Scientist: One loop asparagine of PqqA binding protein meets both CDR1 and CDR3 of this nanobody. Numbering runs sequentially along each chain.

The target is MSLPSLDSVPMLRRGFRFQFEPAQDCHVLLYPEGMVKLNDSAGEILKLVDGRRDVAAIVAALRERFPEVPGIDEDILAFLEVAHAQFWIELQ

The starting nanobody is QLQLVESGGGLVQAGGSLRLSCTASGSTYDMGWFRQGPGKEREFVAYIGWFFGKTYYADSVKGRFTISRDNAKNTLYLQMNSLKSEDTAVYYCAADVDRFVQDPVWGKGTRVTVSS

Computed backbone of the complex, before any changes:
């Protein structure tokens, strides 16, 4: 299993919707058979998955917002790898 | 199997302070504190995100309670200052065992009683 390249562009796969769910008080991924309740980290990364910015841009934006977090690149890449393996996202 | 052990509860006078601890036996991700007062449903108190370190507090505890964690000791803390009688509750530690998805494991709780 390989990590996503920095110039790939993540995008939610068709059939998934990312949103904040007030009843659950968290971000969720909605799909036809159910819902995934996301933790804080996954929610912050998925806010930036828009099918337009590449992985490098996502990393840069989160590094700017959270400059005190060490190893932020690796953790973002790990998330995107999991999300891709789970068929939540595509990498273009 | 992940185990969460809370400690630091007890009897304290109103206006006083307590520090709760929650030690995890294994890897945890997002963590939080919840409480259940007499005759009430369990309610959110404080939460800390694993990856970005963001903290969240219930309105009733803002400015009085501080959540923190020490990853080297695998321990979550709740510093509780300016305690009030309405803070009397069993306090529960919760931790997600999944890196990105909410999947909480709960501790057995530690009792805090605030007397006037």
């Amino acid at each position: 299993m390989s990590l996503p390249s920095l110039d790939s562009v993540p995008m939610l796969r068709r059939g998934f919707r990312f949103q904040f769910e007030p009843a659950q008080d968290c971000h969720v991924l909605l799909y036809p058979e159910g819902m995934v309740k996301l933790n804080d980290s996954a929610g912050e990364i998925l806010k930036l998955v828009d099918g337009r910015r590449d992985v490098a841009a996502i990393v840069a934006a989160l590094r700017e917002r959270f400059p005190e977090v060490p190893g932020i690149d690796e953790d973002i890449l790990a998330f995107l790898e999991v999300a891709h393996a789970q068929f939540w996202i595509e990498l273009q | 199997q992940l185990q969460l052990v809370e400690s630091g509860g007890g009897l304290v006078q109103a206006g006083g302070s307590l520090r709760l601890s929650c030690t995890a036996s294994g890897s945890t991700y997002d963590m939080g504190w919840f409480r259940q007062g007499p005759g009430k449903e369990r309610e959110f108190v404080a939460y800390i995100g694993w990856f970005f370190g963001k903290t969240y507090y219930a309105d009733s505890v803002k400015g009085r309670f501080t959540i923190s964690r020490d990853n080297a000791k695998n321990t979550l803390y709740l510093q509780m200052n300016s305690l009030k009688s309405e803070d009397t509750a069993v306090y529960y530690c919760a931790a997600d065992v999944d890196r990105f998805v909410q999947d909480p494991v709960w501790g057995k709780g530690t009792r805090v009683t605030v007397s006037s």

Colleague: That is target Asn39, which pairs backbones with binder Phe100. Every structure and binding effect here comes from computation rather than experiment. Each candidate is compared with its parent, the best design so far.

Scientist: Do D30Y, Y56H and F100Y, one swap in each CDR, make the binder stick better?

Colleague: No, predicted binding is worse. In the parent, Asp30 and Tyr56 hydrogen-bond to target Asp40, while Phe100 nestles against target Ala42, Ala78, Phe79 and Val82. The candidate has no reliable placement, and no single swap can be blamed.

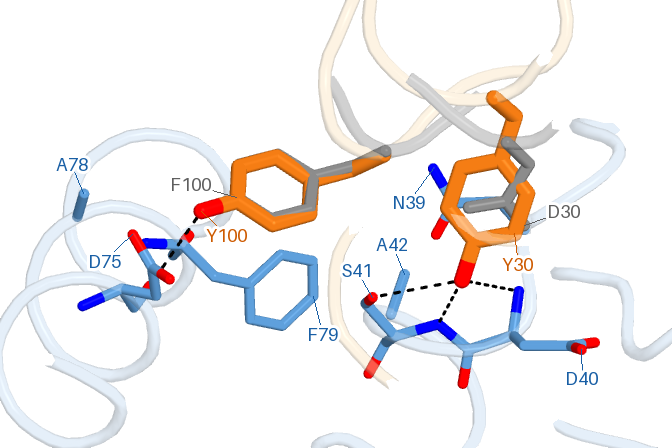
F100Y and D30Y, with old side chains gray, new ones orange, and target residues including Asn39, Asp40 and Phe79 blue. These views use one predicted model apiece and draw its polar contacts as dashes; some don't hold up in repeat predictions, and the text doesn't count them.

Scientist: Does G49N, in CDR2, send binding up, down or leave it flat?

Colleague: Down, by prediction. Binder Gly49 only grazes target Asp40. There may be little room for a side chain, though the asparagine's position is uncertain.

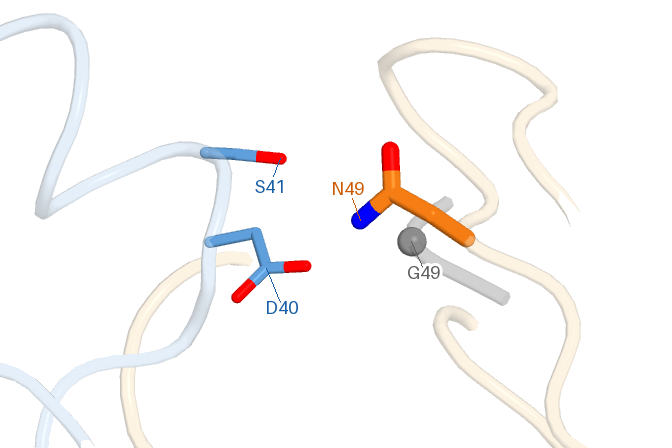
G49N beside target Asp40 and Ser41.

Scientist: How does F52R, also in CDR2, stack up against the parent?

Colleague: Behind it in predicted binding. Binder Phe52 lies among target Ser41, Glu44, Phe66 and Ile72. Arginine yields no dependable pose, perhaps because this partly oily pocket suits a charge poorly.

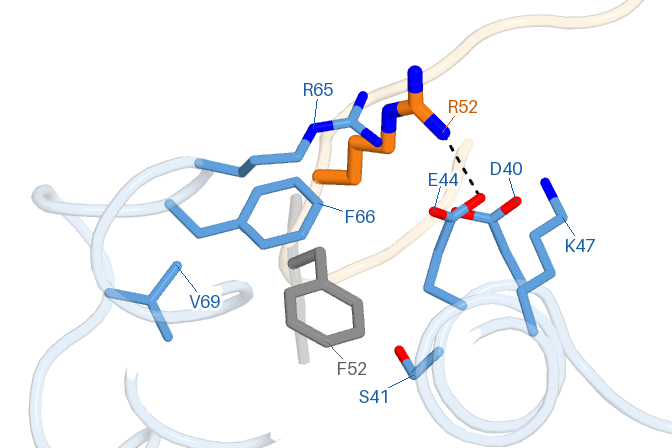
F52R with target Ser41, Glu44 and Phe66.

Scientist: Does D30K, in CDR1, improve binding?

Colleague: No, it is expected to weaken it. Binder Asp30 rests against target Asn39 and hydrogen-bonds to the Asp40 backbone. Lysine's side chain cannot accept such a bond, a plausible cause, though its contacts are unresolved.

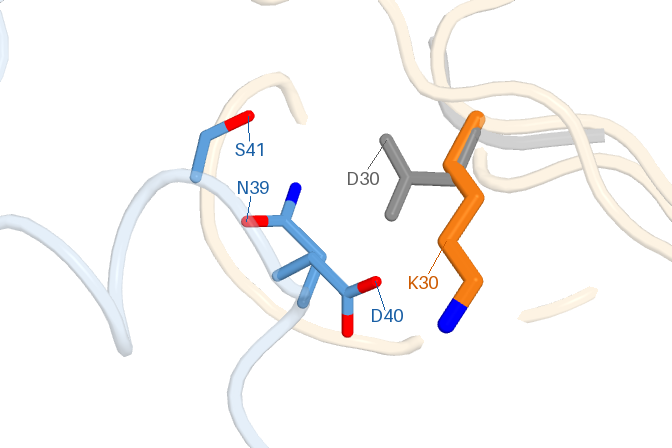
D30K near target Asn39, Asp40 and Ser41.

Scientist: Up, down or flat for Q102R, in CDR3?

Colleague: Up, by a large predicted margin, so this becomes the parent. Like glutamine, arginine pairs backbones with target Lys37 and touches Cys26. It trades target Leu38 for Asn39 and a hydrogen bond to the Asp25 backbone, so its longer reach probably helps. Binder Phe52 also gains target Val69, and binder Lys54 gains target Asp40.

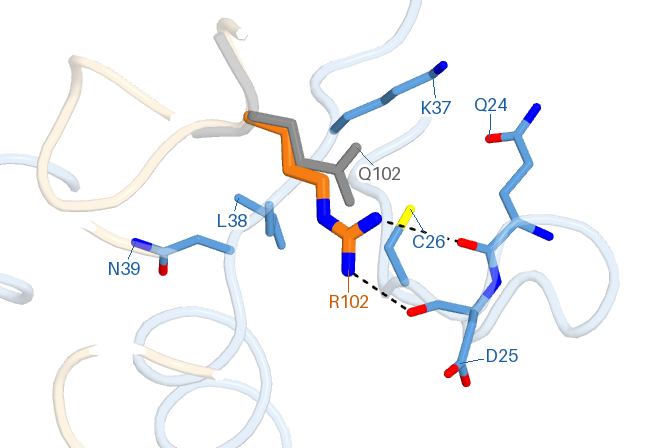
Q102R with target Asp25, Cys26, Lys37 and Asn39.

Scientist: How does D98L, in the same loop, compare?

Colleague: Far behind this parent in modelled binding. Binder Asp98 only brushes target Asn39, and the leucine candidate cannot be placed reliably. The contacts don't explain so large a loss.

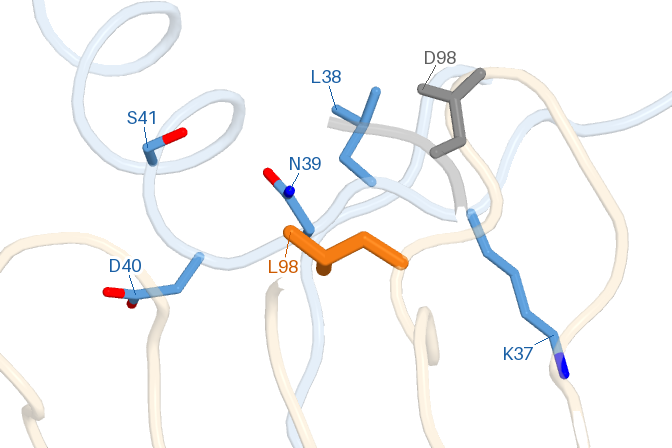
D98L laid onto the parent's pose, near target Leu38, Asn39 and Asp40.

Scientist: Do Y47F, F51E and P104K together tighten the grip?

Colleague: Yes, predicted binding improves, and all three carry forward. In CDR2, Phe51 lies against target Val69, Gly71, Ile72 and Asp75. Glu51 keeps the Asp75 contact and hydrogen-bonds to target Asn39 and Ser41, while binder Phe52 exchanges target Val69 for Ile45 and Leu62. Binder position 47 stays marginal, and 104 makes no lasting contact. A polar anchor may let Phe52 settle deeper, but no swap is isolated.

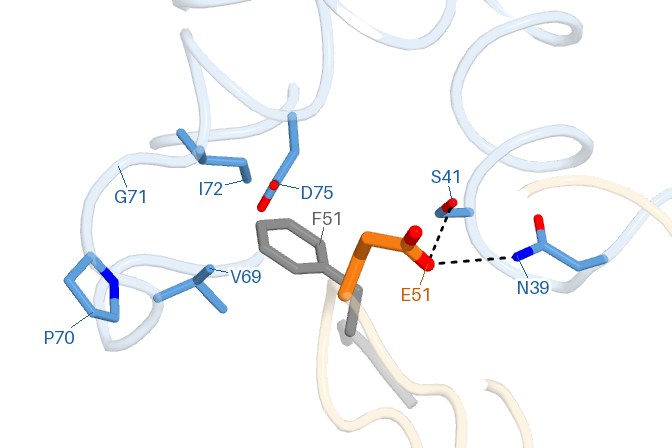
F51E among target Asn39, Ser41, Ile72 and Asp75.

Scientist: Which way does K54F, in CDR2, move binding?

Colleague: Sharply down, in the prediction. Binder Lys54 forms a salt bridge with target Glu44 and leans on Phe66. Phenylalanine gives no trustworthy pose and cannot make that bridge, which seems valuable despite the like charge of nearby target Arg65.

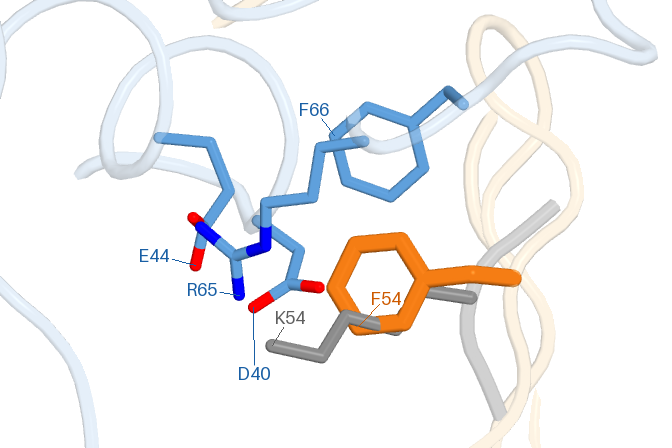
K54F with target Glu44, Arg65 and Phe66.

Scientist: Where does F52Y stand against the parent?

Colleague: Far behind in computed binding. Tyrosine gains a hydrogen bond to target Asp75 and contact with Val69, but loses Ile45 and Leu62. Its hydroxyl probably keeps the ring out of the pocket's hydrophobic depths.

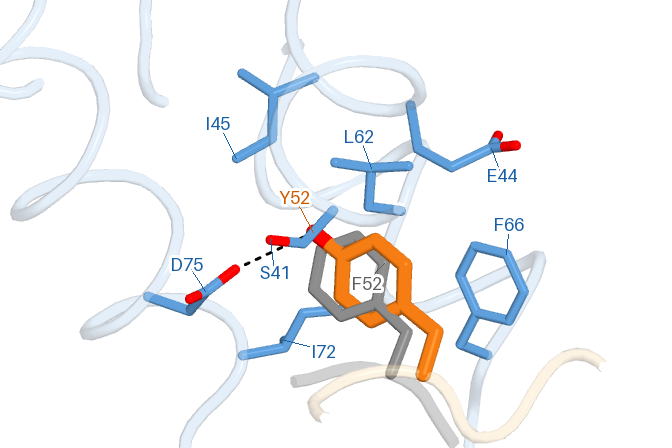
F52Y among target Ile45, Leu62, Phe66 and Asp75.

Scientist: Does the binder hold better with F47M, Y56Q and R99K?

Colleague: No, it is predicted to bind worse. At the edges of CDR2, Met47 loses a faint touch on target Asp40, and Gln56 loses tyrosine's hydrogen bond to it. In CDR3, Lys99 retains the salt bridge to target Asp75. Binder Phe52 again leaves target Ile45 and Leu62. These losses may all matter, but the swaps can't be separated.

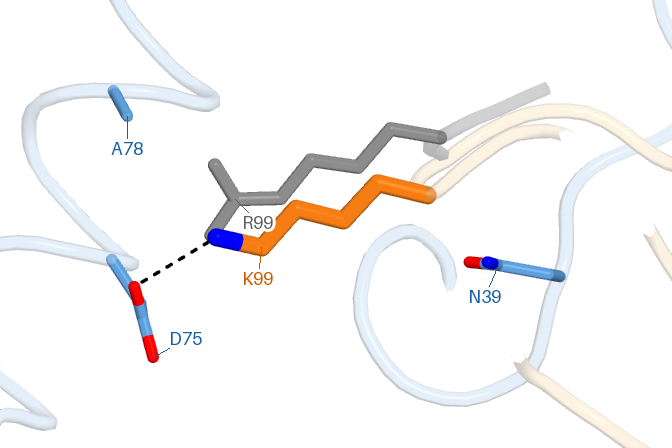
R99K beside target Asn39, Asp75 and Ala78.

Scientist: Is F52L up, down or flat?

Colleague: Far down, as modelled. Leucine keeps target Ser41, Glu44, Phe66 and Ile72 but misses Ile45 and Leu62. Being hydrophobic is apparently insufficient without the ring's reach.

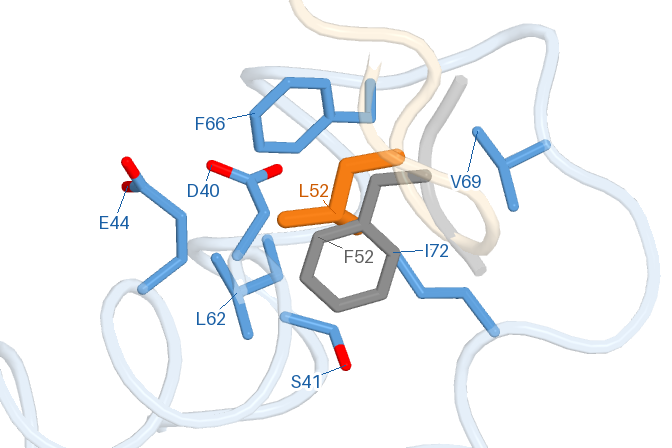
F52L with target Glu44, Leu62, Phe66 and Ile72.

Scientist: How does D98L fare against the current parent?

Colleague: Ahead of it in predicted binding, so it is kept. Binder Asp98 has no stable contact here, and leucine just skims target Asn39. Binder Arg102 regains its bond to the target Asp25 backbone and leaves Asn39. This same swap is strongly disfavored before Y47F, F51E and P104K, so background matters, though the contacts hardly explain the reversal.

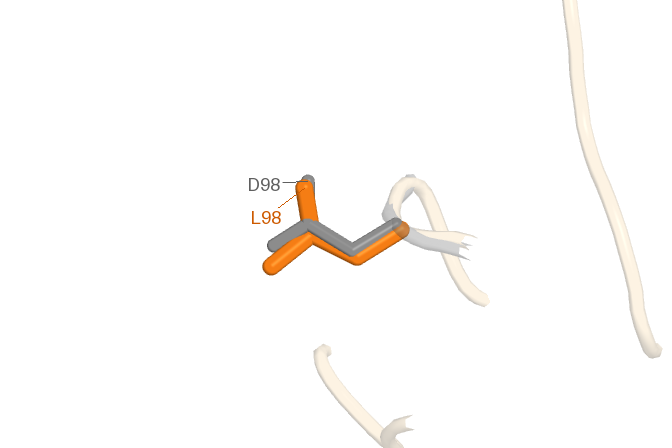
D98L, with no target residue close enough to be drawn.

Scientist: Does R102W make it stick better?

Colleague: No, expected binding is far worse. Tryptophan keeps the backbone pairing with target Lys37 and adds contact with Cys26 and Leu38, but drops the bond to Asp25. Extra bulk seems a poor substitute for a positive hydrogen-bond donor near that acidic residue.

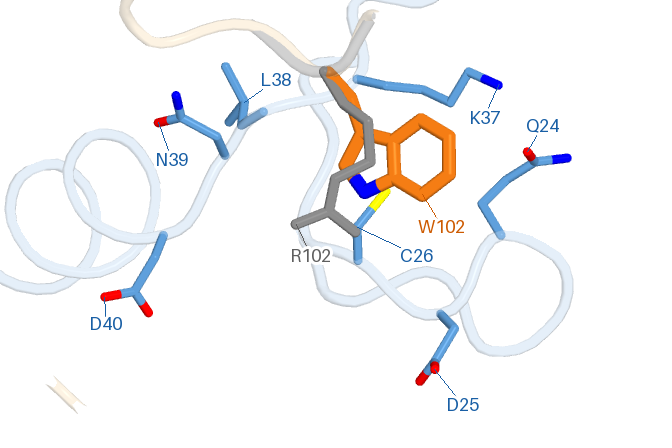
R102W with target Asp25, Cys26, Lys37 and Leu38.

Scientist: Up, down or flat for L98V, F100Y and R102N?

Colleague: Steeply down, by prediction. Binder Val98 loses the light touch on target Asn39, Tyr100 loses target Ala42 and Ala78, and Asn102 no longer reaches target Asp25. Both backbone pairings survive, suggesting that side-chain fit matters too, though each swap's share is unknown.

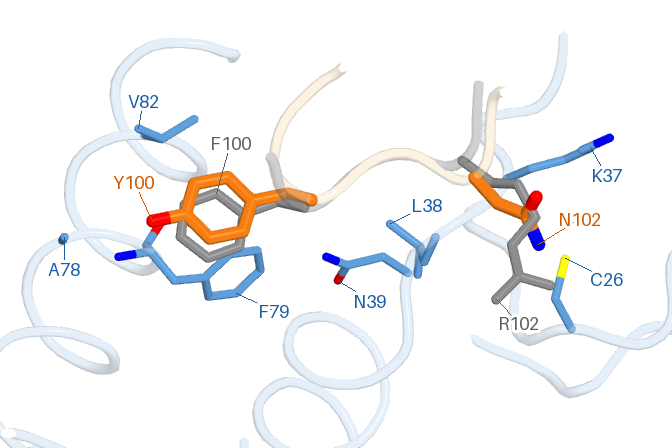
F100Y and R102N with target Lys37, Asn39, Phe79 and Val82.

Scientist: How does a candidate with E51N, F52S and K54H stack up?

Colleague: Far behind in predicted binding, with no credible pose. The parent's three residues supply the hydrogen bond to target Ser41, the pocket-filling ring and the bridge to target Glu44. Replacing them together probably undoes much of CDR2's hold.

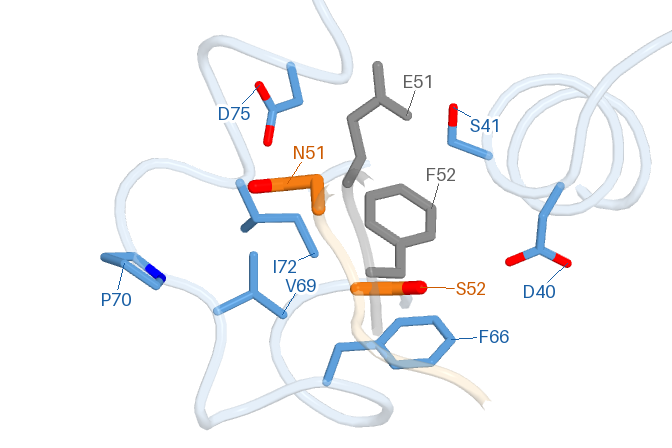
F52S and E51N laid onto the parent's pose, near target Ser41, Phe66 and Ile72.

Scientist: Do L98F, F100K and R102K improve binding?

Colleague: No, computed binding is far worse, and the new contacts are uncertain. Lysine may suit binder Phe100's hydrophobic berth poorly, or fail to copy binder Arg102's hydrogen bonding. The added bulk at 98 could also contribute.

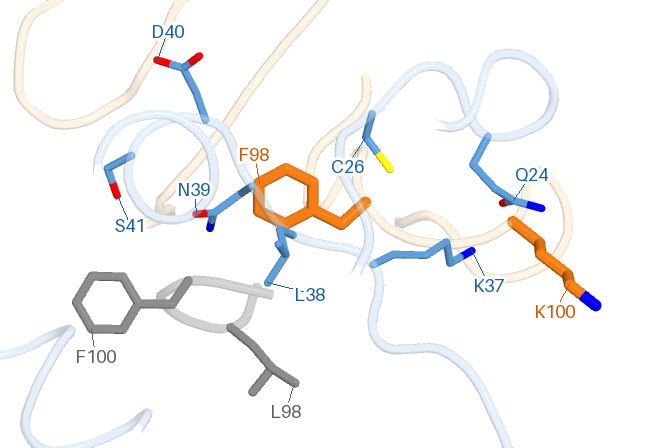
F100K and L98F laid onto the parent's pose, near target Lys37, Leu38 and Asn39.

Scientist: Which design ranks best overall?

Colleague: The one carrying Y47F, F51E, D98L, Q102R and P104K. It is predicted to bind far better than the start, with a confidently modelled interface.

Its sequence is QLQLVESGGGLVQAGGSLRLSCTASGSTYDMGWFRQGPGKEREFVAFIGWEFGKTYYADSVKGRFTISRDNAKNTLYLQMNSLKSEDTAVYYCAADVLRFVRDKVWGKGTRVTVSS

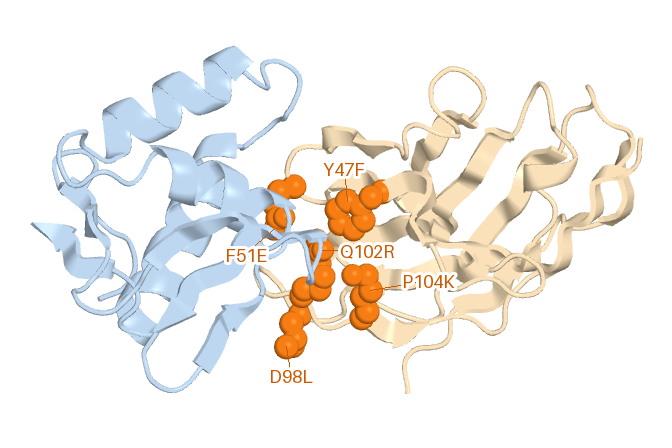
The whole final complex, with the target pale blue, the binder pale orange and side chains that differ from the start as orange spheres.

Scientist: So what does this target want from a binder?

Colleague: The predictions favor two phenylalanines: binder Phe52 in the pocket of target Ile45, Phe66 and Ile72, and binder Phe100 against target Ala42, Ala78, Phe79 and Val82. They also favor a CDR3 that pairs backbones with target Lys37 and Asn39, with Arg102 reaching the target Asp25 backbone.

Around these they favor polar partners: binder Asp30 and Tyr56 for target Asp40, Glu51 for target Ser41, Lys54 for target Glu44, and a positive residue at 99 for target Asp75. Support for binder positions 51, 56, 99 and 100 comes only from contacts and combined swaps, and Leu98's benefit depends on background.

They argue against a smaller or more polar residue at binder position 52, asparagine in place of Gly49, reversing Asp30's charge, and trading Lys54 or Arg102 for an aromatic ring.